Substitutions in an antibody Fv against a bacterial Sel1 repeat family protein

Target, a bacterial Sel1 repeat family protein: MSDHNEALKSALELERSGDWDAAHKIVQGIESPESYGIHAYLHRKEGDEANAQYWYRRAGNAMPTCSLETEWSELRARLASES

Starting heavy chain (HC) and light chain (LC), each numbered sequentially: VH: QVQLVQSGAEVKKPGASVKVSCKASGYTIDDYNLSWVRQAPGQGLEWMGVILSDILTRYAQKLQGRVTMTTDTSTSTAYMELRSLRSDDTAVYYCARVYNGLMGVWGQGTTVTVSS VL: DIQMTQSPSSLSASVGDRVTITCRASEDINGGLSWYQQKPGKAPKLLIYAADNLETGVPSRFSGSGSGTDFTLTISSLQPEDFATYYCQQDYRGYTFGQGTKLEIK

Modelled complex:
């Protein structure tokens, strides 16, 4: 769980800097609910709601109603508490 | 057609190293994660690690420090090197392409025998 | 780490039988369960993913079910080519394989 946190932090930072593809590739290789939550966020940001819903379910989460910016911050904060 | 073809069987002595290759065809090797899984004789499957190009490399904790996974995009080939071999490293070593967390395409396996 | 326990360890059945293999996770894996078939000398073959989704090209006699911690692989009418060892695998946190179930055809 925590041994993936640095890679997942990198995925979130890559996405924020505009490299969605690199972020997506990272989360495809990490099997955890935290990774699935980021994966879901990536698809929500690109507007692919069907894919996003699949990954929210795999993460054990409902699709959020908050802004994408708020979701990003919550995902990032969750990784800090699990380090 | 997506395919993974591995290098041939190896016989090694304890303390040596082995490097197994996995050649991918039918897809771009850098676009998908590649996992390595081994199976000791009569035993179940054991995950060893995963590599995505130069972006992500993660190893099973028990193998940390002894294993190195790399890719060579120009030859579409992944490599797994296991160092300081012990007799309990005797196994069939598989590469498998990871797609959405699933290992749907596997190499044929490489038997590595470690004996004195 | 999530432990995966399969039951039974081995079984024998006749062609045409309905066969059930179970897999129990040590904690809720949120549906992140796959089933693999492995024949002697061959790589594992993915049969079912996300508990109940049939992989392309897998015969419809194979099905998966379950949620939470308890999962089942069912073969509705056993065929001679189904002789193999079957593994469950969770992908909710890392990868953990069950110990395998060896299916022998009478």
């Amino acid at each position: 769980m925590s041994d993936h946190n640095e890679a997942l932090k990198s995925a979130l930072e890559l996405e924020r800097s505009g490299d969605w593809d690199a972020a997506h590739k990272i989360v495809q290789g990490i099997e955890s609910p935290e990774s699935y939550g980021i994966h879901a966020y990536l698809h929500r940001k690109e507007g692919d709601e069907a894919n996003a819903q699949y990954w929210y379910r795999r993460a054990g989460n409902a699709m959020p109603t908050c802004s994408l910016e708020t979701e990003w911050s919550e995902l990032r904060a969750r990784l800090a508490s699990e380090s | 057609q997506v395919q993974l073809v591995q290098s041939g069987a190896e016989v090694k002595k304890p303390g040596a190293s082995v490097k197994v290759s996995c050649k991918a065809s039918g897809y771009t090797i850098d676009d998908y994660n590649l996992s390595w899984v081994r199976q000791a004789p009569g035993q179940g499957l054991e995950w060893m690690g995963v590599i995505l190009s130069d972006i992500l490399t993660r190893y099973a904790q028990k193998l940390q420090g002894r294993v190195t996974m790399t890719t060579d995009t120009s030859t579409s080939t992944a490599y797994m090197e296991l160092r300081s071999l012990r007799s309990d490293d005797t196994a069939v070593y598989y590469c498998a392409r990871v797609y959405n967390g699933l290992m749907g395409v596997w190499g044929q396996g490489t038997t590595v025998t470690v004996s004195s | 780490d999530i432990q995966m326990t399969q039951s039974p360890s081995s079984l024998s059945a006749s062609v045409g039988d309905r066969v059930t293999i179970t897999c129990r996770a040590s904690e809720d894996i949120n549906g992140g369960l796959s089933w693999y078939q492995q024949k002697p000398g061959k790589a594992p073959k993915l049969l079912i993913y996300a508990a109940d989704n049939l992989e392309t090209g897998v015969p419809s006699r194979f099905s998966g079910s379950g949620s939470g911690t308890d999962f089942t692989l069912t073969i509705s009418s056993l065929q001679p080519e189904d002789f193999a060892t079957y593994y469950c695998q969770q992908d909710y946190r890392g990868y953990t394989f069950g110990q395998g179930t060896k299916l022998e055809i009478k």

All structures and binding outcomes here are computed predictions, and none has been measured.

Step 1. HC N100, in CDR-H3, hydrogen-bonds to target Q28 and rests against W55. Would HC N100→D make the complex more or less stable?

Result: More stable, as predicted, so this becomes the working design. Aspartate keeps both contacts. The HC G101 backbone gains a hydrogen bond with target Q28, while HC R58 leaves target D3 for G29 and E31. The benefit may come from these surrounding adjustments.

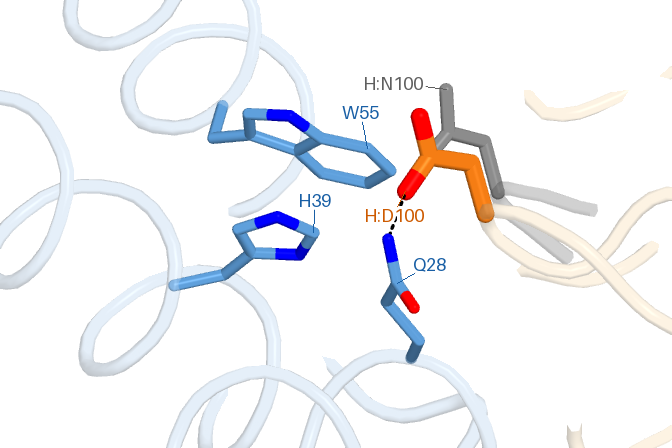
HC N100→D beside target Q28, H39 and W55, with the old side chain gray, the new one orange and target residues blue. Only one of the repeated predictions is pictured each time, with dashes for its possible hydrogen bonds; the discussion ignores those that don't recur across predictions.

Step 2. HC N33, in CDR-H1, hydrogen-bonds to the backbone of target K25 and lies against G29. What does HC N33→W do to binding?

Result: Predicted binding is essentially unaltered, and N33 stays. Tryptophan adds contact with target I30 and a hydrogen bond to the I26 backbone. However, HC I55 and L56 lose their packing on this stretch, so gains and losses may cancel.

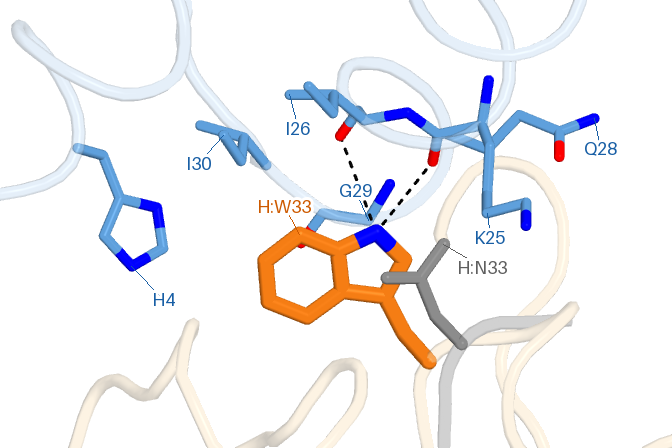
HC N33→W with target K25, I26, G29 and I30.

Step 3. LC R93, in CDR-L3, sits against target P33 and forms a salt bridge with E34. Does LC R93→L improve on the working design?

Result: No, it is a predicted step backward. Leucine touches only target S32, and the lost charge pairing is a likely cost. R93 stays.

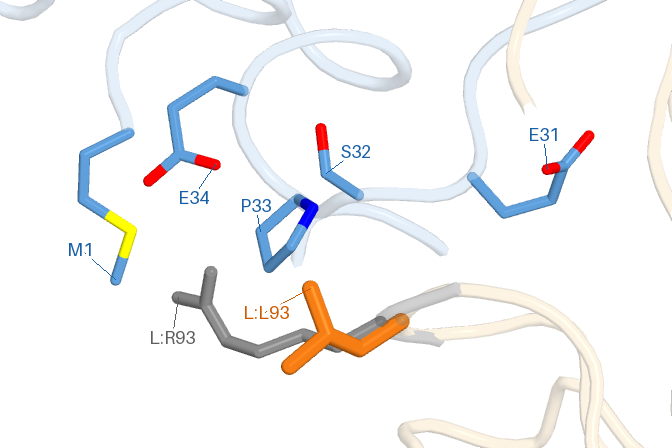
LC R93→L with target S32, P33 and E34.

Step 4. HC N33 contacts target K25 and G29, and LC R93 contacts target P33 and E34. LC D91, in CDR-L3, touches target E31, hydrogen-bonds to Y36 through the backbone and pairs with R58. Is HC N33→G + LC D91→L + LC R93→Y expected to raise or lower affinity?

Result: It is expected to lower affinity sharply and is set aside. The model finds no reliable binding arrangement. Removing the charges that pair with target R58 and E34 may contribute, but no single substitution can be blamed.

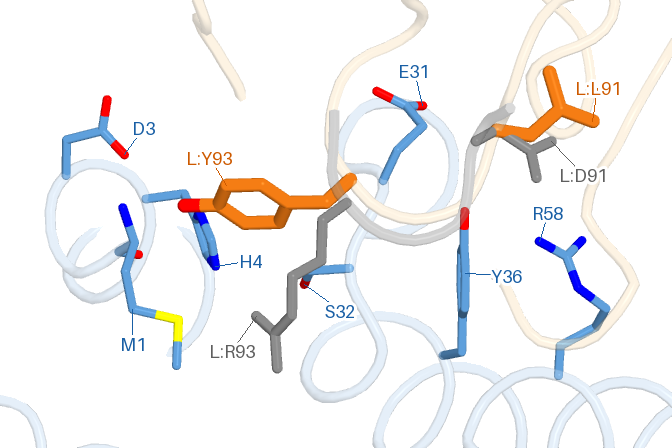
LC D91→L + LC R93→Y laid onto the working design's pose, near target E31, S32, Y36 and R58.

Step 5. LC N30, in CDR-L1, only grazes target R57 through G60. With LC N30→E, would the complex gain or lose stability?

Result: It is predicted to lose a great deal, with no dependable pose, so N30 stays. An acid near arginines looks attractive, and the slight original contacts do not explain this outcome.

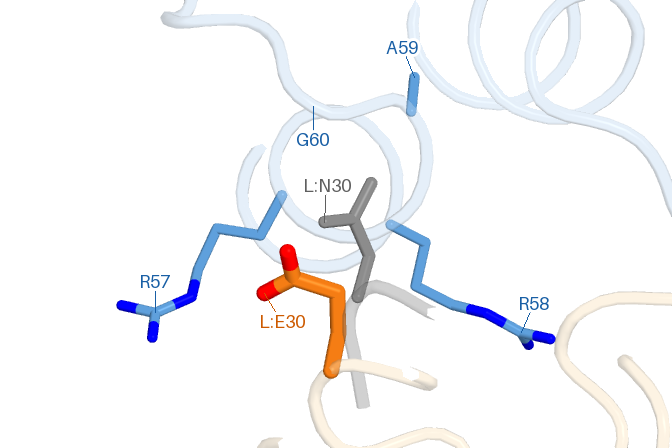
LC N30→E with target R57, R58, A59 and G60.

Step 6. LC G32, also in CDR-L1, brushes target R58. How does LC G32→E affect binding?

Result: Predicted binding is greatly reduced, and the Fv cannot be placed with confidence. There may be no room for glutamate, or the loop may need glycine's backbone freedom. G32 stays.

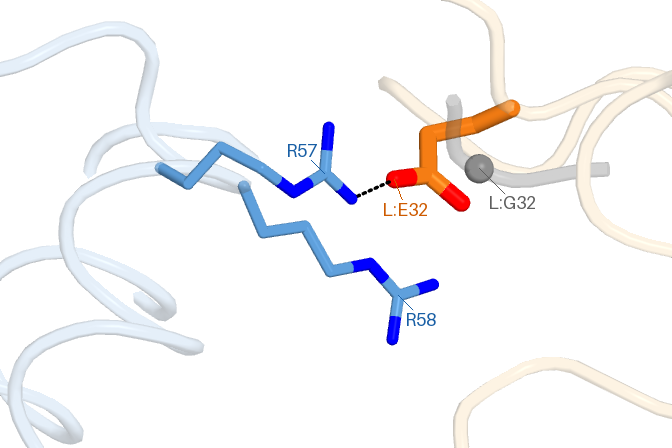
LC G32→E with target R57 and R58.

Step 7. HC Y99, in CDR-H3, lies against target Q28. Is HC Y99→R an improvement?

Result: No, the prediction is worse, and Y99 stays. Arginine makes no lasting contact with the target. HC G101 also loses its bond to target Q28, and HC R58 lets go of target G29 and E31. The ring may help seat the loop.

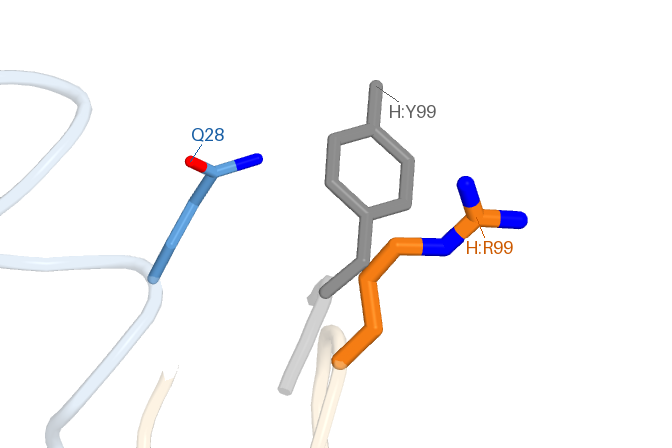
HC Y99→R with target Q28.

Step 8. HC D100 hydrogen-bonds to target Q28 and rests against W55. Should HC D100→F enhance or reduce affinity?

Result: A large reduction is expected, and no convincing complex emerges. Phenylalanine is bulkier and cannot make the side-chain hydrogen bond. Since asparagine and aspartate both fit, the site probably needs a small polar group. D100 stays.

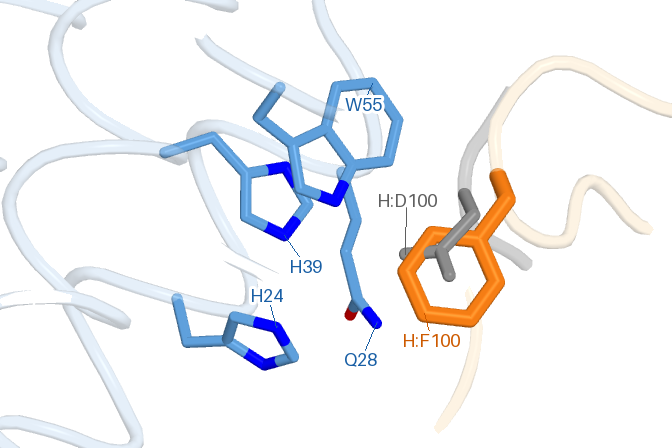
HC D100→F with target H24, Q28, H39 and W55.

Step 9. HC G101, in CDR-H3, shares a backbone hydrogen bond with target Q28. Would HC G101→M leave the complex more or less stable?

Result: About equally stable in the model, so G101 stays. Methionine nestles against target Q28 through E31, Y36 and W55. The backbone bond disappears, as does the one from LC Y95 to target E31, perhaps offsetting the new packing.

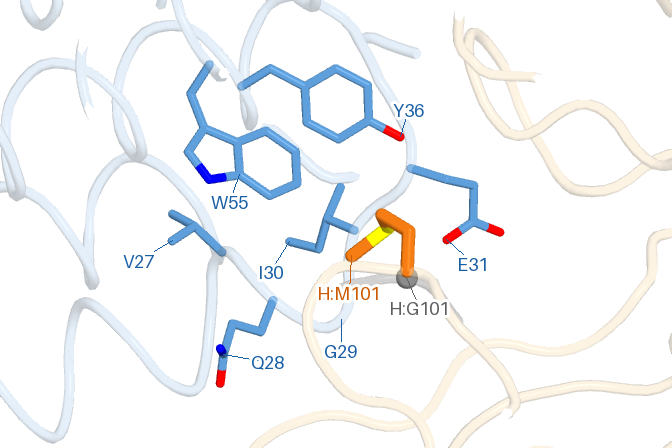
HC G101→M with target Q28 through E31, Y36 and W55.

Step 10. LC G94, in CDR-L3, makes a backbone-to-backbone hydrogen bond with target E31. What is the binding consequence of LC G94→Y?

Result: Binding is predicted to be much weaker, with no trustworthy pose. Such a close approach of backbones probably leaves no space for a ring. G94 stays.

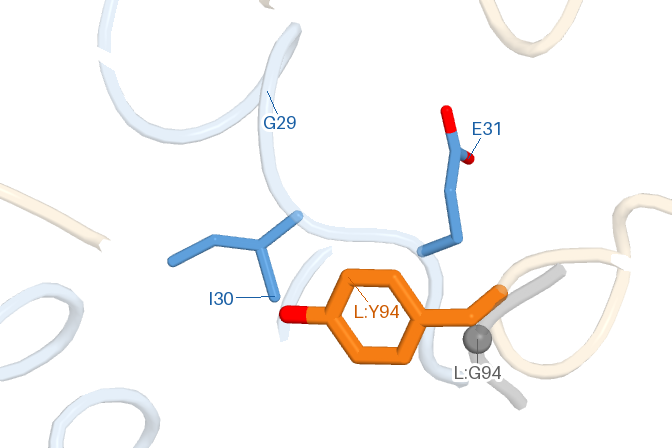
LC G94→Y with target G29, I30 and E31.

Step 11. HC Y99 still lies against target Q28. Does HC Y99→L do better than the working design?

Result: No, it is a predicted setback, and Y99 stays. Leucine scarcely reaches target Q28. Taken with step 7, this suggests that the flat ring offers a fit that neither a long cation nor a branched aliphatic group reproduces.

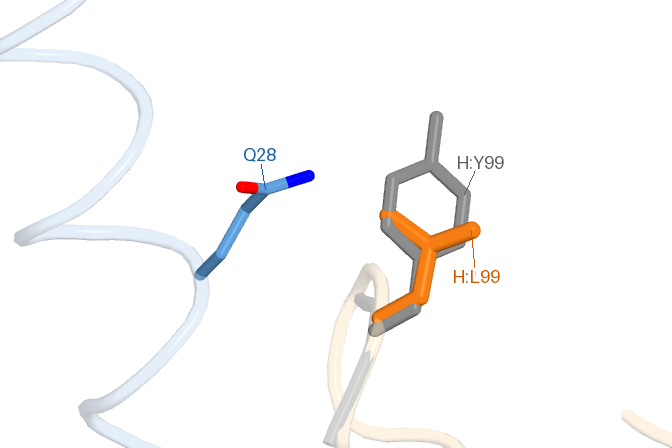
HC Y99→L with target Q28.

Step 12. HC N33 contacts target K25 and G29, HC L56 in CDR-H2 leans on target G29 and I30, and LC N53 in CDR-L2 has no consistent contact. Which way is affinity expected to move with HC N33→W + HC L56→Y + LC N53→Y?

Result: It is expected to rise, and all three enter the working design. HC W33 hydrogen-bonds to the backbone of target K25 and I26 and covers I26, G29 and I30. HC Y56 meets target A7 and I26, and LC Y53 meets target Y54. HC I55 loses target I26, and HC R58 loses target G29 and E31. Broader aromatic packing plausibly helps. W33 alone was neutral, so the gain presumably involves one or both tyrosines, perhaps together with it.

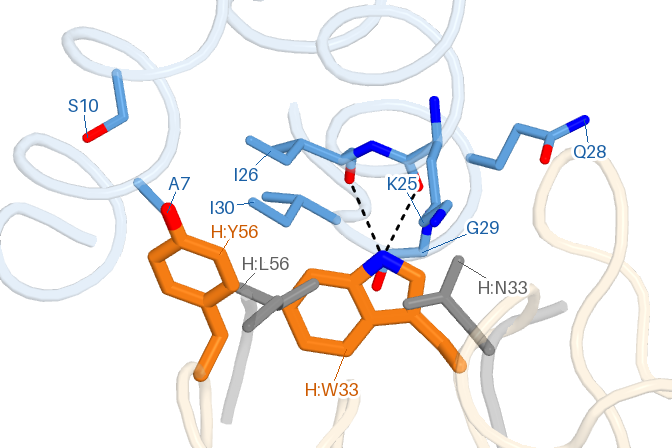
HC N33→W + HC L56→Y with target A7, K25, I26, G29 and I30.

Step 13. LC G31, in CDR-L1, makes only glancing contact with target R58. Would LC G31→Y stabilize or destabilize the complex?

Result: It is predicted to stabilize it, and Y31 is carried forward. The ring lies against target R57, which now also forms a salt bridge with LC D52. LC Y49 gains contact with target Y54, and HC R58 hydrogen-bonds to target H4. A side chain that reaches target R57 probably helps secure this edge of the interface.

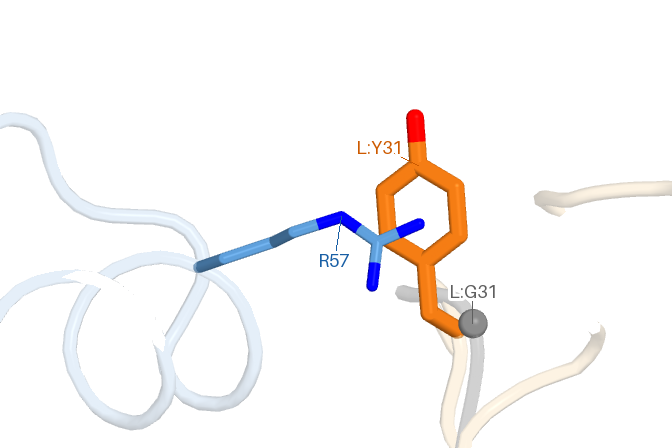
LC G31→Y with target R57.

Step 14. HC G101 retains its backbone hydrogen bond with target Q28. What happens to binding with HC G101→L?

Result: Little changes in the prediction, so G101 stays. Leucine keeps the bond and contacts target G29 through E31, Y36 and W55. HC R58 regains target G29 and E31, but LC D91 and Y95 lose contacts with target E31. As with methionine, filling this space seems to trade one interaction for another.

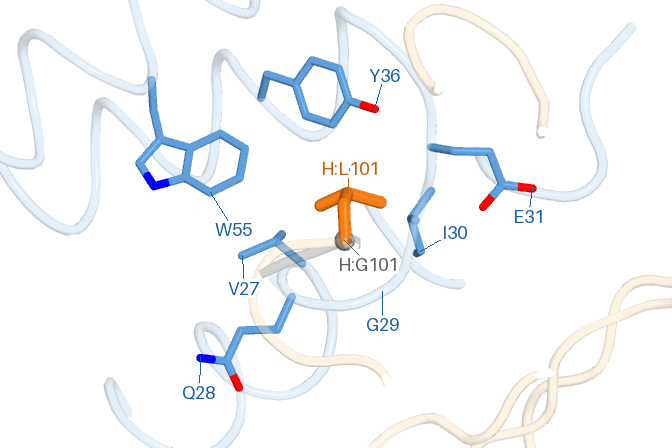
HC G101→L with target Q28 through E31, Y36 and W55.

Step 15. LC Y92, in CDR-L3, rests on target P33. Is LC Y92→D an advance on the working design?

Result: No, it is predicted to bind less well, and Y92 stays. Aspartate still touches target P33 and adds a backbone hydrogen bond with S32, but neighboring LC R93 loses both target P33 and E34. As in step 3, losing that salt bridge is a likely cost.

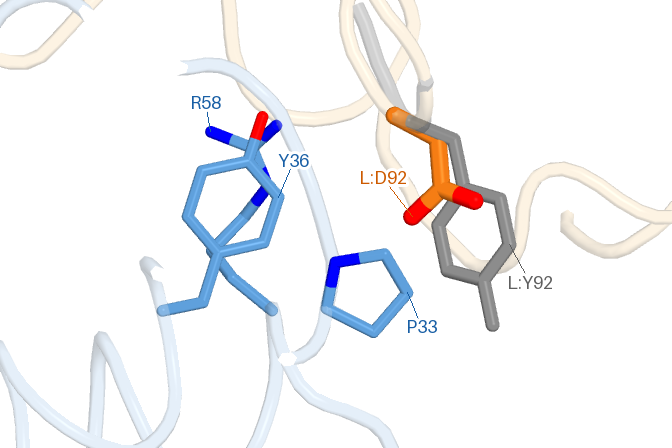
LC Y92→D with target P33, Y36 and R58.

Step 16. LC Y31 lies against target R57. Is LC Y31→D likely to enhance or reduce affinity?

Result: It is expected to do neither, and Y31 stays. Aspartate packs against target R57 and R58 and forms salt bridges with them, while HC R58 loses its bond to target H4. Charge pairing apparently serves about as well here as a ring.

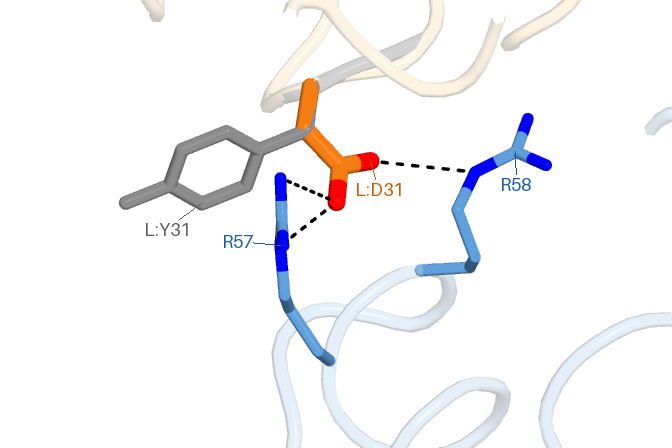
LC Y31→D with target R57 and R58.

The best design is the one from step 13, carrying HC N33→W + HC L56→Y + HC N100→D + LC G31→Y + LC N53→Y. It is predicted to bind far better than the starting design, with a confidently modelled interface.

Final sequences: VH: QVQLVQSGAEVKKPGASVKVSCKASGYTIDDYWLSWVRQAPGQGLEWMGVILSDIYTRYAQKLQGRVTMTTDTSTSTAYMELRSLRSDDTAVYYCARVYDGLMGVWGQGTTVTVSS VL: DIQMTQSPSSLSASVGDRVTITCRASEDINYGLSWYQQKPGKAPKLLIYAADYLETGVPSRFSGSGSGTDFTLTISSLQPEDFATYYCQQDYRGYTFGQGTKLEIK

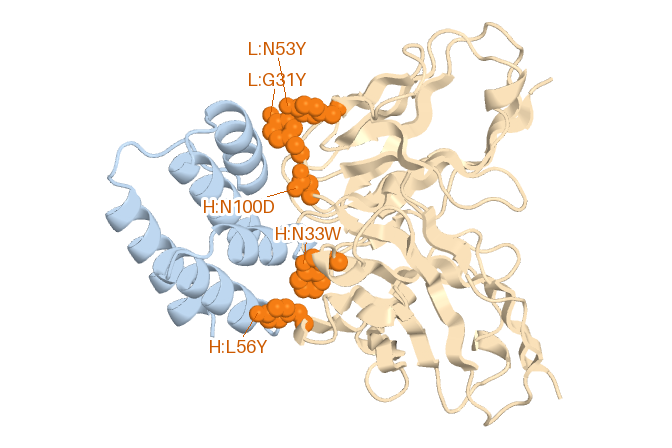
The final complex, with the target pale blue, the binder pale orange and side chains that differ from the start as orange spheres.

The predictions favor a binder that holds target K25 through E34 while also reaching Y54 through R58. Around target Q28 and W55, they favor tyrosine at HC 99 and a small polar residue, preferably aspartate, at HC 100. Aromatics at HC 33, HC 56 and LC 53 are favored as a set, covering target A7, I26, G29, I30 and Y54. LC 31 does best with a side chain that engages target R57, either tyrosine or aspartate.

In CDR-L3, the predictions favor keeping Y92 against target P33, R93 paired with target E34, and G94 close to the target E31 backbone. The final model also pairs HC D31 with target K25, LC D52 with target R57 and LC D91 with target R58, though none was tested alone.

The predictions argue against bulky rings at HC 100 or LC 94, and against glutamate at LC 30 or LC 32 despite the nearby target arginines. Hydrophobic bulk at HC 101 is tolerated but brings no predicted gain.